The target is Rpo5, a subunit of DNA-directed RNA polymerase from the DPANN group of archaea, and the sequence here may cover just one domain of it. The site combines a stretch of helices and loops with residues from nearby strands, and the binder is an antibody Fv.

Target sequence: MEVLIKLLEHDLIPKHEILTPEGAEAVLKKYGVTRELMPQIKEKDPAIEEMKAKPGDIIKITRNNPVTGKSYYYRVVIEG

Starting design: VH: QITLKESGPTLVKPTQTLTLTCTVSGFSLTKAAVHWIRQPPGKALEWLGVIYPAGATDYNAAFMSRLTITKDNSKNQVVLTMNNMDPVDTATYYCARGVFKNRIFDYWGQGTLVTVSS VL: DIQMTQSPSSLSASVGDRVTITCKASQDIYNYLAWYQQKPGKAPKLLIYDASTRFTGVPDRFSGSGYGTDFTFTISSLQPEDIATYFCQQGYDLTLTFGQGTKLEIK

Backbone model:
């Protein structure tokens, strides 16, 4: 029961965090894109609203899978 | 004109390694990502993975232990390598150009059917 | 992974009819949803992205709406050339997933 509940929580509620400026530049370099070409997330999105992210910030999204481990993807904050 | 075309073997035996090549034209691999997607007969499409302009990759966790995507920018080629093939891997394999911002596929190759059997 | 459930799995309609297909996500994907058309033996073609934006060259009889988990694809006046399978795709998660498709036939 506890293991199953933890698996469901990990699949449904990924962690969101704002990257440092250095981290953001590393992500842009990794993909070879500008901020304008990144996937987007609105600043008022419930997943990041309390974090007070600003347009242009890059959000790191972490999913934990107990079997395969962590995976990461990224979105740029836009107005809205 | 933007085109993508898949090439490689159409028949593979169980346990063998599949290698497919996607040849692109009309855009640069340094400017756009290329994805691999497959469609088992009569079933939904399955996303396999992506290679980005700078060469980084992301894979579907269900396949990542046996999947490698590489590319040669100067040859306009993206290569899918998939180890330890099984009959359930029988599918039409597509390469597609990704639009990273929207996480969508705007141009697709015609696809190549790969059958895995003894 | 985020599961995408389409309904109906198939439908028949007459030329000129309004056709509606739905797609439901197993979790909130906001507006990160695309619709594709796939004719028999052919690769998919992109029709709609960001839930409601038509891709370049797509006739305006094709439209999409929705936000969150529930999405709708509409053909306002069915044409003979619209015989195809239609499917949705979510772009929110790292792993991209597709609906199983809706086969549309003209009767």
């Amino acid at each position: 029961m506890e293991v199953l509940i933890k698996l469901l929580e990990h699949d449904l509620i990924p962690k969101h965090e704002i990257l440092t400026p250095e981290g953001a530049e590393a992500v842009l370099k990794k993909y070879g894109v500008t901020r304008e070409l990144m996937p987007q997330i609105k600043e008022k999105d419930p997943a990041i609203e309390e974090m007070k992210a600003k347009p242009g910030d890059i959000i790191k999204i972490t999913r934990n899978n107990p079997v395969t481990g962590k995976s990461y993807y990224y979105r740029v904050v836009i107005e809205g | 004109q933007i085109t993508l075309k898949e090439s490689g073997p159409t028949l593979v035996k169980p346990t063998q390694t599949l290698t497919l090549t996607c040849t692109v034209s009309g855009f640069s691999l340094t400017k756009a990502a290329v994805h691999w997607i497959r469609q088992p007969p009569g079933k939904a499409l399955e996303w396999l993975g992506v290679i980005y302009p700078a060469g980084a990759t992301d894979y579907n966790a269900a396949f990542m232990s046996r999947l490698t995507i590489t590319k040669d920018n100067s040859k306009n080629q993206v290569v899918l390598t998939m180890n330890n093939m099984d009959p359930v891997d029988t599918a039409t394999y597509y390469c597609a150009r990704g639009v990273f911002k929207n996480r969508i596929f705007d141009y697709w190759g015609q696809g190549t059917l790969v059958t895995v059997s003894s | 992974d985020i599961q995408m459930t389409q309904s109906p799995s198939s439908l028949s309609a007459s030329v000129g009819d309004r056709v509606t297909i739905t797609c439901k996500a197993s979790q909130d994907i906001y507006n990160y949803l695309a619709w594709y058309q796939q004719k028999p033996g052919k690769a998919p073609k992109l029709l709609i992205y960001d839930a409601s934006t038509r891709f370049t060259g797509v006739p305006d009889r094709f439209s999409g709406s929705g936000y969150g988990t529930d999405f709708t694809f509409t053909i306002s006046s069915l044409q003979p050339e619209d015989i195809a399978t239609y499917f949705c795709q979510q772009g929110y998660d790292l792993t991209l997933t597709f609906g199983q498709g809706t086969k549309l036939e003209i009767k």

All the structures and binding outcomes below come from computation, and none has been measured. I prefix heavy-chain residues with H: and light-chain residues with L:, leaving target residues unprefixed. Numbering runs sequentially along each chain and follows no antibody scheme.

In the starting model, CDR-H2 lies against Lys30 and Tyr31, while CDR-H3 covers a largely hydrophobic patch of Tyr31, Val33, Leu37, Met38 and Pro39. The light chain takes the more polar side, around Gln40, Asp45, Arg63, Tyr73 and Arg75. Each variant is compared with the baseline, meaning the best design so far.

L:Y32D, in CDR-L1, leaves predicted binding about where it was. The tyrosine hydrogen-bonds to the backbone of Gln40 and rests against Arg75, whereas the aspartate forms a salt bridge with Arg75. The new charge pair seems to be worth roughly what it replaces, and the starting design stays the baseline.

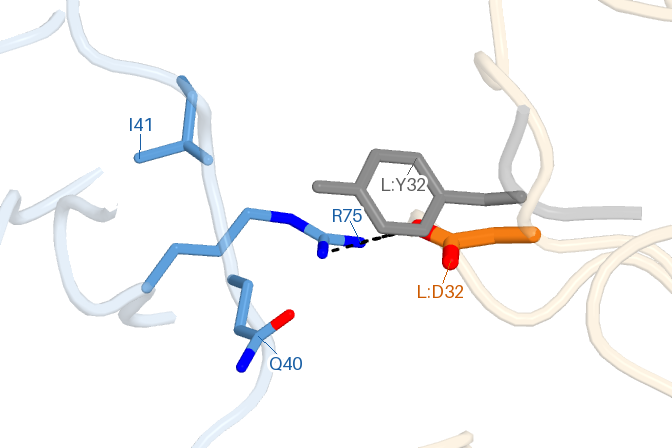
L:Y32D beside Gln40, Ile41 and Arg75, with the old side chain in gray, the new one in orange and target residues in blue. In every panel, a dashed line is a polar contact in that particular model; the text counts only contacts that most of the models share.

H:F100L, in CDR-H3, also makes little difference in silico. Phenylalanine contacts Tyr31, Val33, Met38 and Pro39, and leucine trades Tyr31 for Leu37 while keeping the rest. That suggests a sizeable aliphatic side chain can cover this patch about as well as an aromatic ring. The mutation is not carried forward.

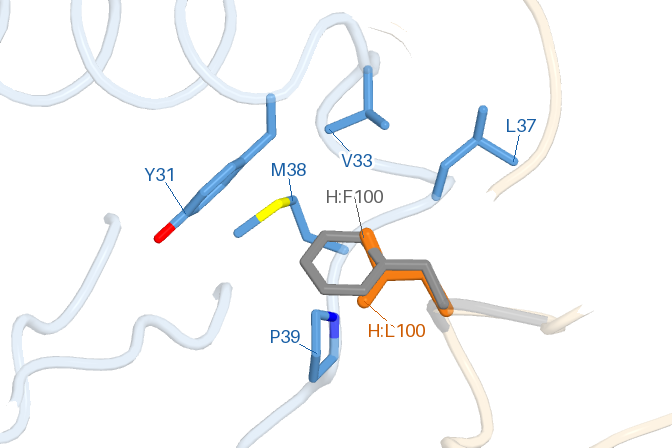
H:F100L with target residues Tyr31, Val33, Leu37, Met38 and Pro39.

With H:A54Q, in CDR-H2, expected affinity is essentially unchanged. Alanine sits against Tyr31, and the longer glutamine reaches Lys30 and Gly32 instead. Across the interface, the backbone of L:Gly91 loses its hydrogen bond to Arg75. There appears to be room for glutamine in this model but no net benefit, so alanine stays.

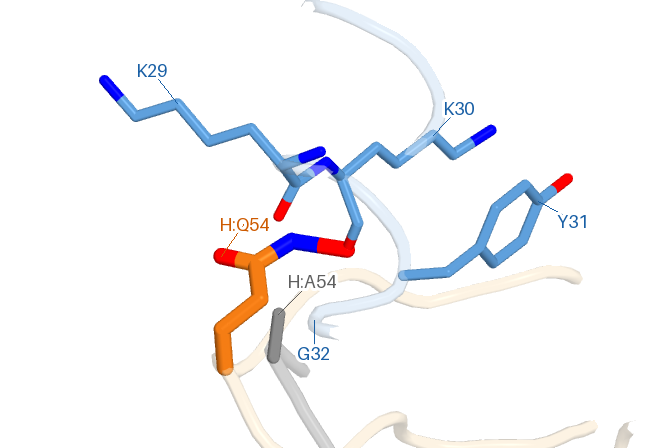
H:A54Q next to the target segment from Lys29 to Gly32.

L:Y30R, in CDR-L1, is predicted to bind far more tightly. The tyrosine touches Asp45 and hydrogen-bonds to it, and arginine turns this into a salt bridge. Giving the carboxylate a positively charged partner is the likeliest source of the gain. Elsewhere, H:Ala56 picks up contact with Tyr31, while the hydrogen bond from L:Gly91 to Arg75 drops out. This variant becomes the baseline.

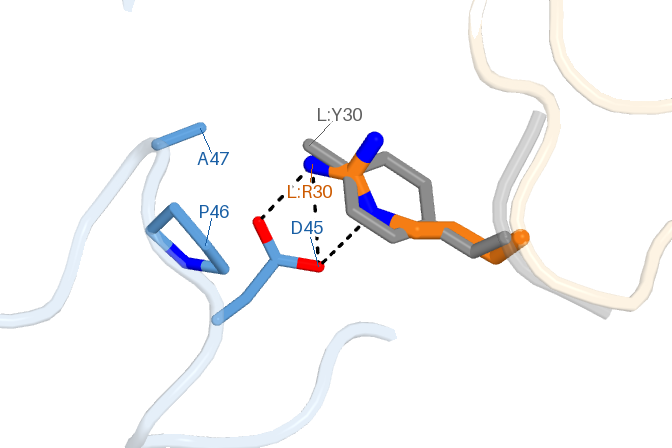
L:Y30R with target residues Asp45, Pro46 and Ala47.

H:P53D, in CDR-H2, is expected to reduce affinity sharply. In the baseline the proline lies against Gly32, but with aspartate the binder can no longer be placed reliably on the target, so there are no new contacts to interpret. Plausibly the loop needs proline's rigidity, or a charge is unwelcome so near the hydrophobic patch. Proline is retained.

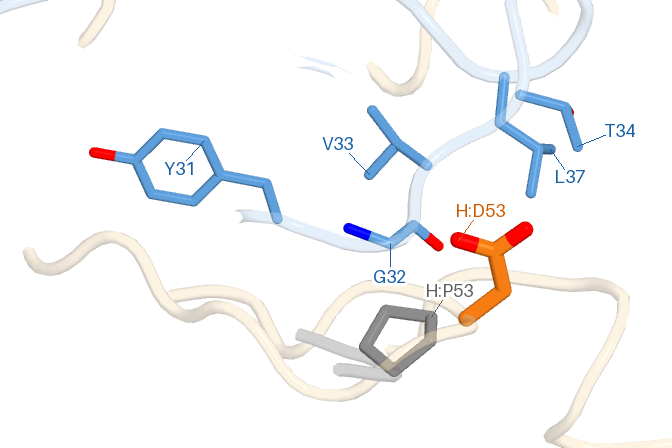
H:P53D with target residues Tyr31, Gly32, Val33, Thr34 and Leu37.

The pair H:A32N and L:Y32D outperforms the baseline in silico. At the heavy-chain position, in CDR-H1, neither alanine nor asparagine makes lasting contact with the target. On the light chain, the tyrosine's hydrogen bonds to Arg75 and the Gln40 backbone give way to a salt bridge with Arg75. L:Gly91 also regains its backbone hydrogen bond to Arg75, and L:Asp93 settles against Arg63.

It is tempting to credit the salt bridge, but L:Y32D alone was neutral in the starting design. The gain could come from the asparagine, from the combination, or from having L:Arg30 nearby, and this variant cannot separate those possibilities. Both mutations go into the baseline.

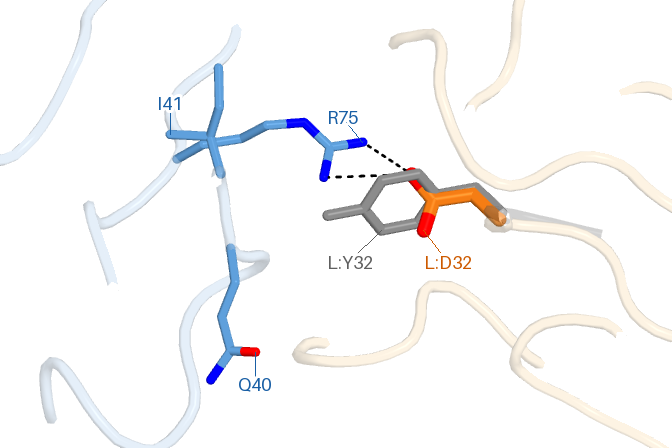
L:Y32D with target residues Gln40, Ile41 and Arg75.

Combining H:P53W with H:R103L is predicted to weaken binding severely. In the current baseline, H:Pro53 nestles against Gly32 and Val33, while H:Arg103 in CDR-H3 contacts Pro39 and Tyr73 and hydrogen-bonds to the latter. The variant yields no trustworthy bound arrangement. Tryptophan may be too bulky for proline's place, and leucine's side chain cannot hydrogen-bond, but either or both could be responsible. Neither is kept.

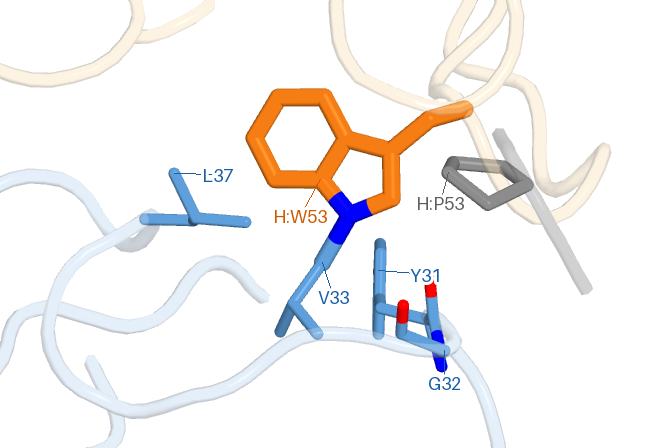
H:P53W with target residues Tyr31, Gly32, Val33 and Leu37.

H:P53I underperforms in silico. Where proline fits against Gly32 and Val33, isoleucine only grazes those residues and Tyr31, and neighbouring H:Ala54 loses its backbone-to-backbone hydrogen bond with Tyr31. Since even an uncharged, nonpolar replacement falls short, I infer that proline's compact ring and restricted backbone help hold CDR-H2 against the target. The baseline stands.

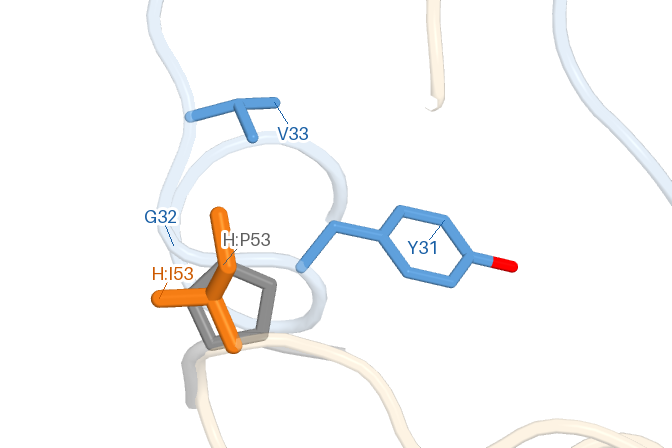
H:P53I with target residues Tyr31, Gly32 and Val33.

H:A33L, in CDR-H1, is expected to enhance affinity. Neither alanine nor leucine touches the target consistently, and the only other change is that H:Lys101 stops packing against Leu37, so the contacts do not explain the result. A larger side chain might support the neighbouring loops from within the antibody, though that is a guess. The mutation joins the baseline.

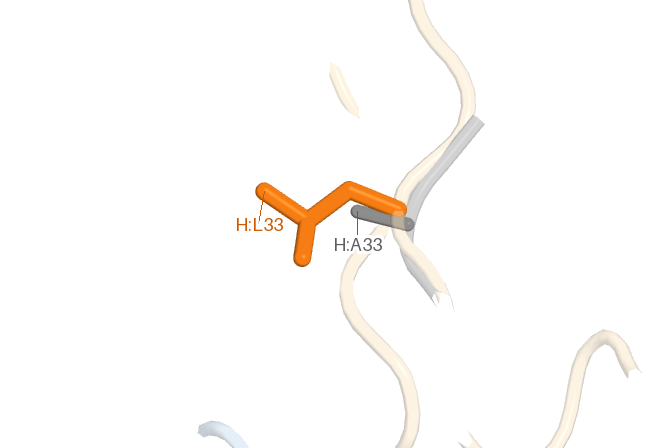
H:A33L, with no target residue near enough to be drawn.

The H:F100P variant is predicted to bind more weakly. Phenylalanine's spread over Tyr31, Val33, Met38 and Pro39 shrinks to a proline contact with Leu37, and H:Lys101 comes away from Met38. Proline probably lacks the reach that let leucine stand in here, and it may also distort CDR-H3. Phenylalanine stays.

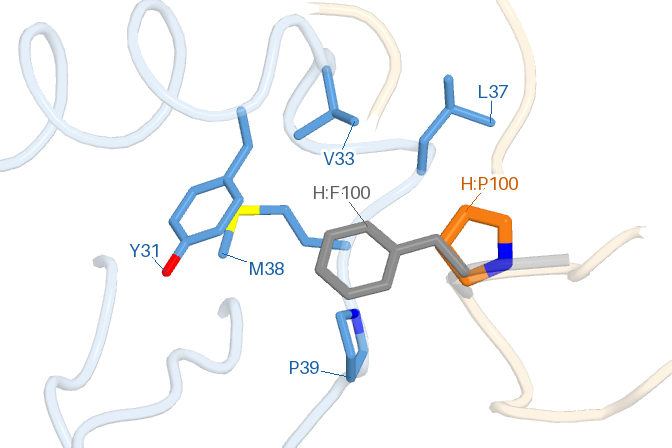
H:F100P with target residues Tyr31, Val33, Leu37, Met38 and Pro39.

Together, H:F100M and H:K101P underperform by a wide margin in silico. Methionine keeps Met38 and Pro39 and adds Leu37, but gives up Tyr31 and Val33. The lysine had a backbone-to-backbone hydrogen bond with Leu37 and lay against Met38 and Gln40, and of these proline keeps only the Gln40 contact. The light chain suffers too: L:Asp32 loses its salt bridge and L:Gly91 its hydrogen bond to Arg75, and L:Asp93 no longer packs against Arg63.

Proline has no backbone NH to donate, which could explain the missing bond to Leu37 and a wider shift of the binder. Neither mutation is tested alone, however, so the blame cannot be divided. Both are dropped.

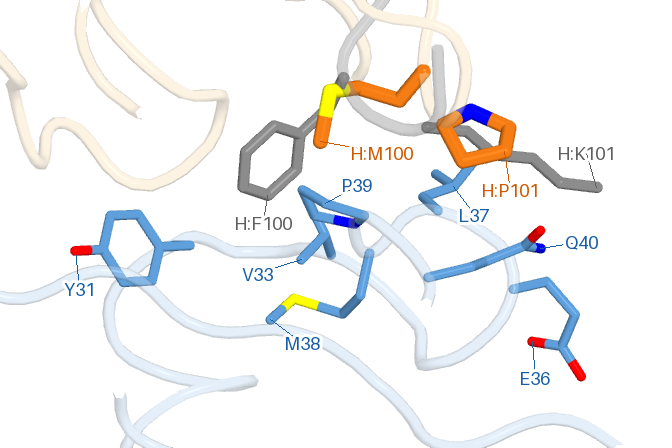
H:F100M and H:K101P with Tyr31, Val33 and the target segment from Glu36 to Gln40.

H:Y52K, in CDR-H2, is expected to reduce affinity. Both side chains contact Tyr31, although in the variant H:Lys101 loses touch with Met38. A flexible, charged lysine presumably offers the target's aromatic ring a poorer surface than another ring does. The baseline keeps its tyrosine.

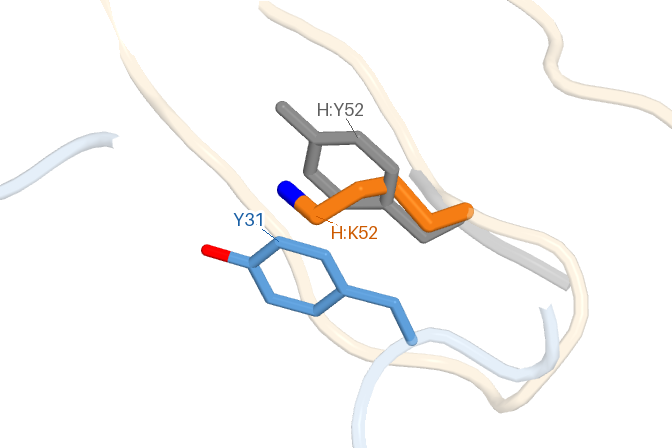
H:Y52K beside the target's Tyr31.

Pairing H:A54Q with H:A56E, both in CDR-H2, is predicted to weaken binding. Glutamine spreads across Lys30, Tyr31 and Gly32 but lacks the backbone hydrogen bond that H:Ala54 makes with Tyr31. Glutamate touches Lys30 and Tyr31 just as H:Ala56 does, without forming a salt bridge to the lysine. Meanwhile H:Pro53 lifts off Gly32 and Val33.

The longer side chains may prop the loop away from the target. H:A54Q was neutral earlier, but that design did not have the backbone bond to lose, so the glutamate cannot be singled out. Both alanines remain.

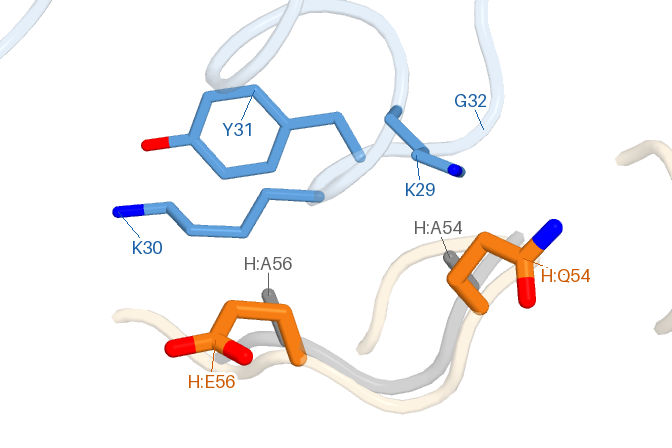
H:A54Q and H:A56E with target residues Lys29, Lys30, Tyr31 and Gly32.

With L:R30N, the design is predicted to bind more weakly. Asparagine still reaches Asp45, but through a hydrogen bond in place of arginine's salt bridge. Tyrosine and asparagine are both neutral hydrogen-bond partners and both trail arginine, which supports the idea that positive charge matters here. Arginine is retained.

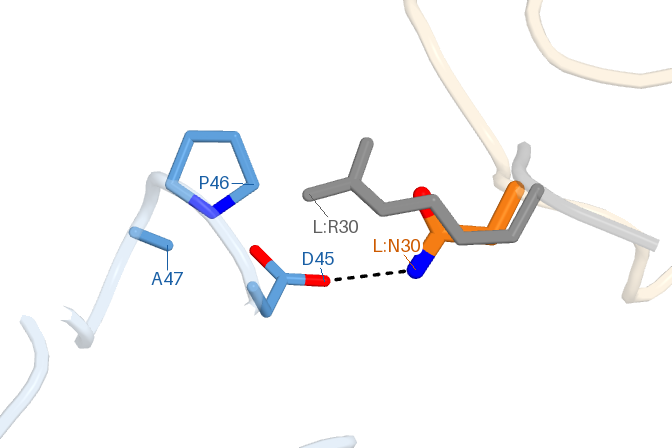
L:R30N with target residues Asp45, Pro46 and Ala47.

H:Y52L underperforms the baseline in silico. Leucine keeps the contact with Tyr31, and H:Lys101 again loses Met38. Lysine's charge is therefore unlikely to be the whole story at this position, and the common factor seems to be loss of the tyrosine's broad, flat ring. The mutation is not adopted.

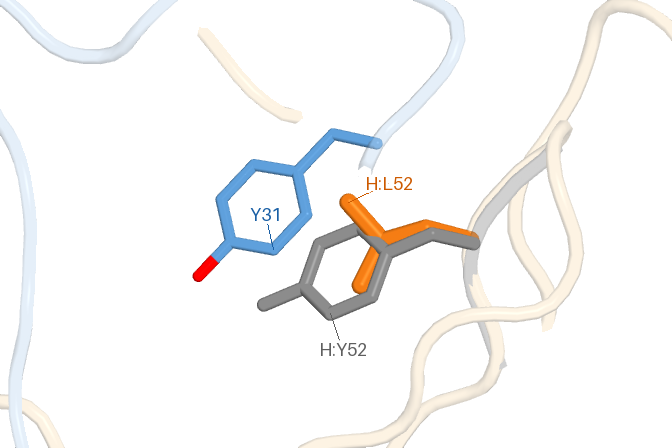
H:Y52L beside the target's Tyr31.

H:F100R is expected to reduce affinity greatly. The phenylalanine's contacts with Tyr31, Val33, Met38 and Pro39 disappear, and arginine merely brushes Leu37. The hydrogen bond from L:Gly91 to Arg75 and the packing of L:Asp93 against Arg63 go as well. Burying a charge on this greasy surface is probably costly enough to displace the binder, and the baseline is left as it is.

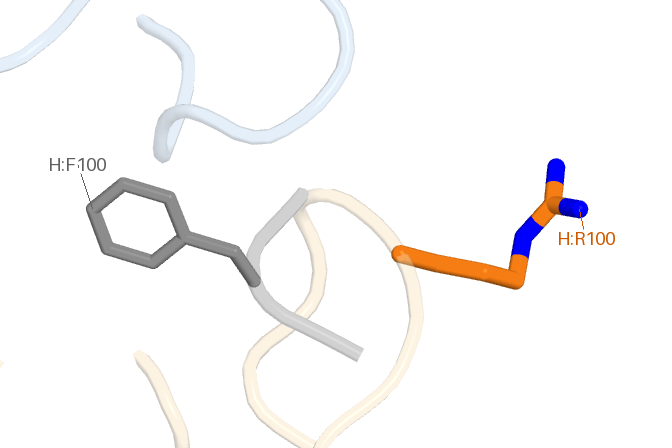
H:F100R, with the old binder laid onto the new pose and no target residue near enough to be drawn.

The best design overall carries L:Y30R, L:Y32D, H:A32N and H:A33L. It is predicted to bind far more tightly than the starting design, and its interface is modelled with confidence.

Final design: VH: QITLKESGPTLVKPTQTLTLTCTVSGFSLTKNLVHWIRQPPGKALEWLGVIYPAGATDYNAAFMSRLTITKDNSKNQVVLTMNNMDPVDTATYYCARGVFKNRIFDYWGQGTLVTVSS VL: DIQMTQSPSSLSASVGDRVTITCKASQDIRNDLAWYQQKPGKAPKLLIYDASTRFTGVPDRFSGSGYGTDFTFTISSLQPEDIATYFCQQGYDLTLTFGQGTKLEIK

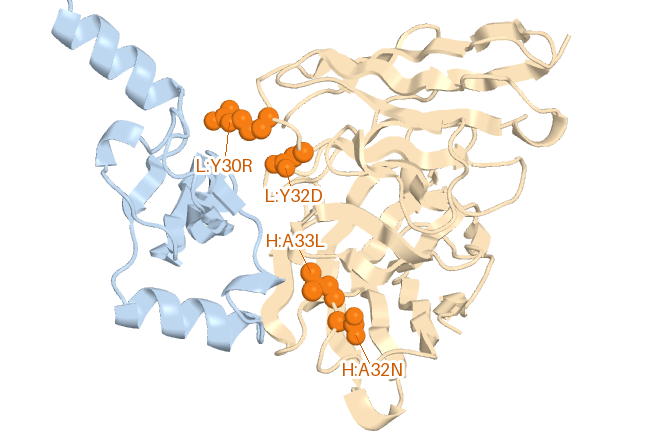
The whole final complex, with the target in pale blue, the binder in pale orange and the side chains that differ from the start as orange spheres.

On the polar side of the site, the predictions favor complementary charges. The clearest case is arginine at L:30 facing Asp45. Aspartates at L:32 and L:93 pair with Arg75 and Arg63, although the former comes out ahead only in a variant that also carries H:Asn32, and the latter is never varied. Around them, the backbones of L:Gly91 and L:Tyr92 hydrogen-bond to Arg75, L:Gln27 hydrogen-bonds to Arg63, and L:Leu94 rests on Tyr73.

On the heavy chain, they favor a large hydrophobic side chain at H:100, either phenylalanine or leucine, next to a residue at H:101 that preserves the backbone bond to Leu37. CDR-H2 does best with tyrosine at H:52, proline at H:53 and small residues at H:54 and H:56, lying close along Lys30 to Val33. Leucine at H:33 is favored too, apparently indirectly. The changes to avoid, going by these models, are arginine or proline at H:100, methionine there combined with proline at H:101, a neutral partner for Asp45, replacement of H:Tyr52 or H:Pro53, and enlarging H:Ala54 and H:Ala56 together.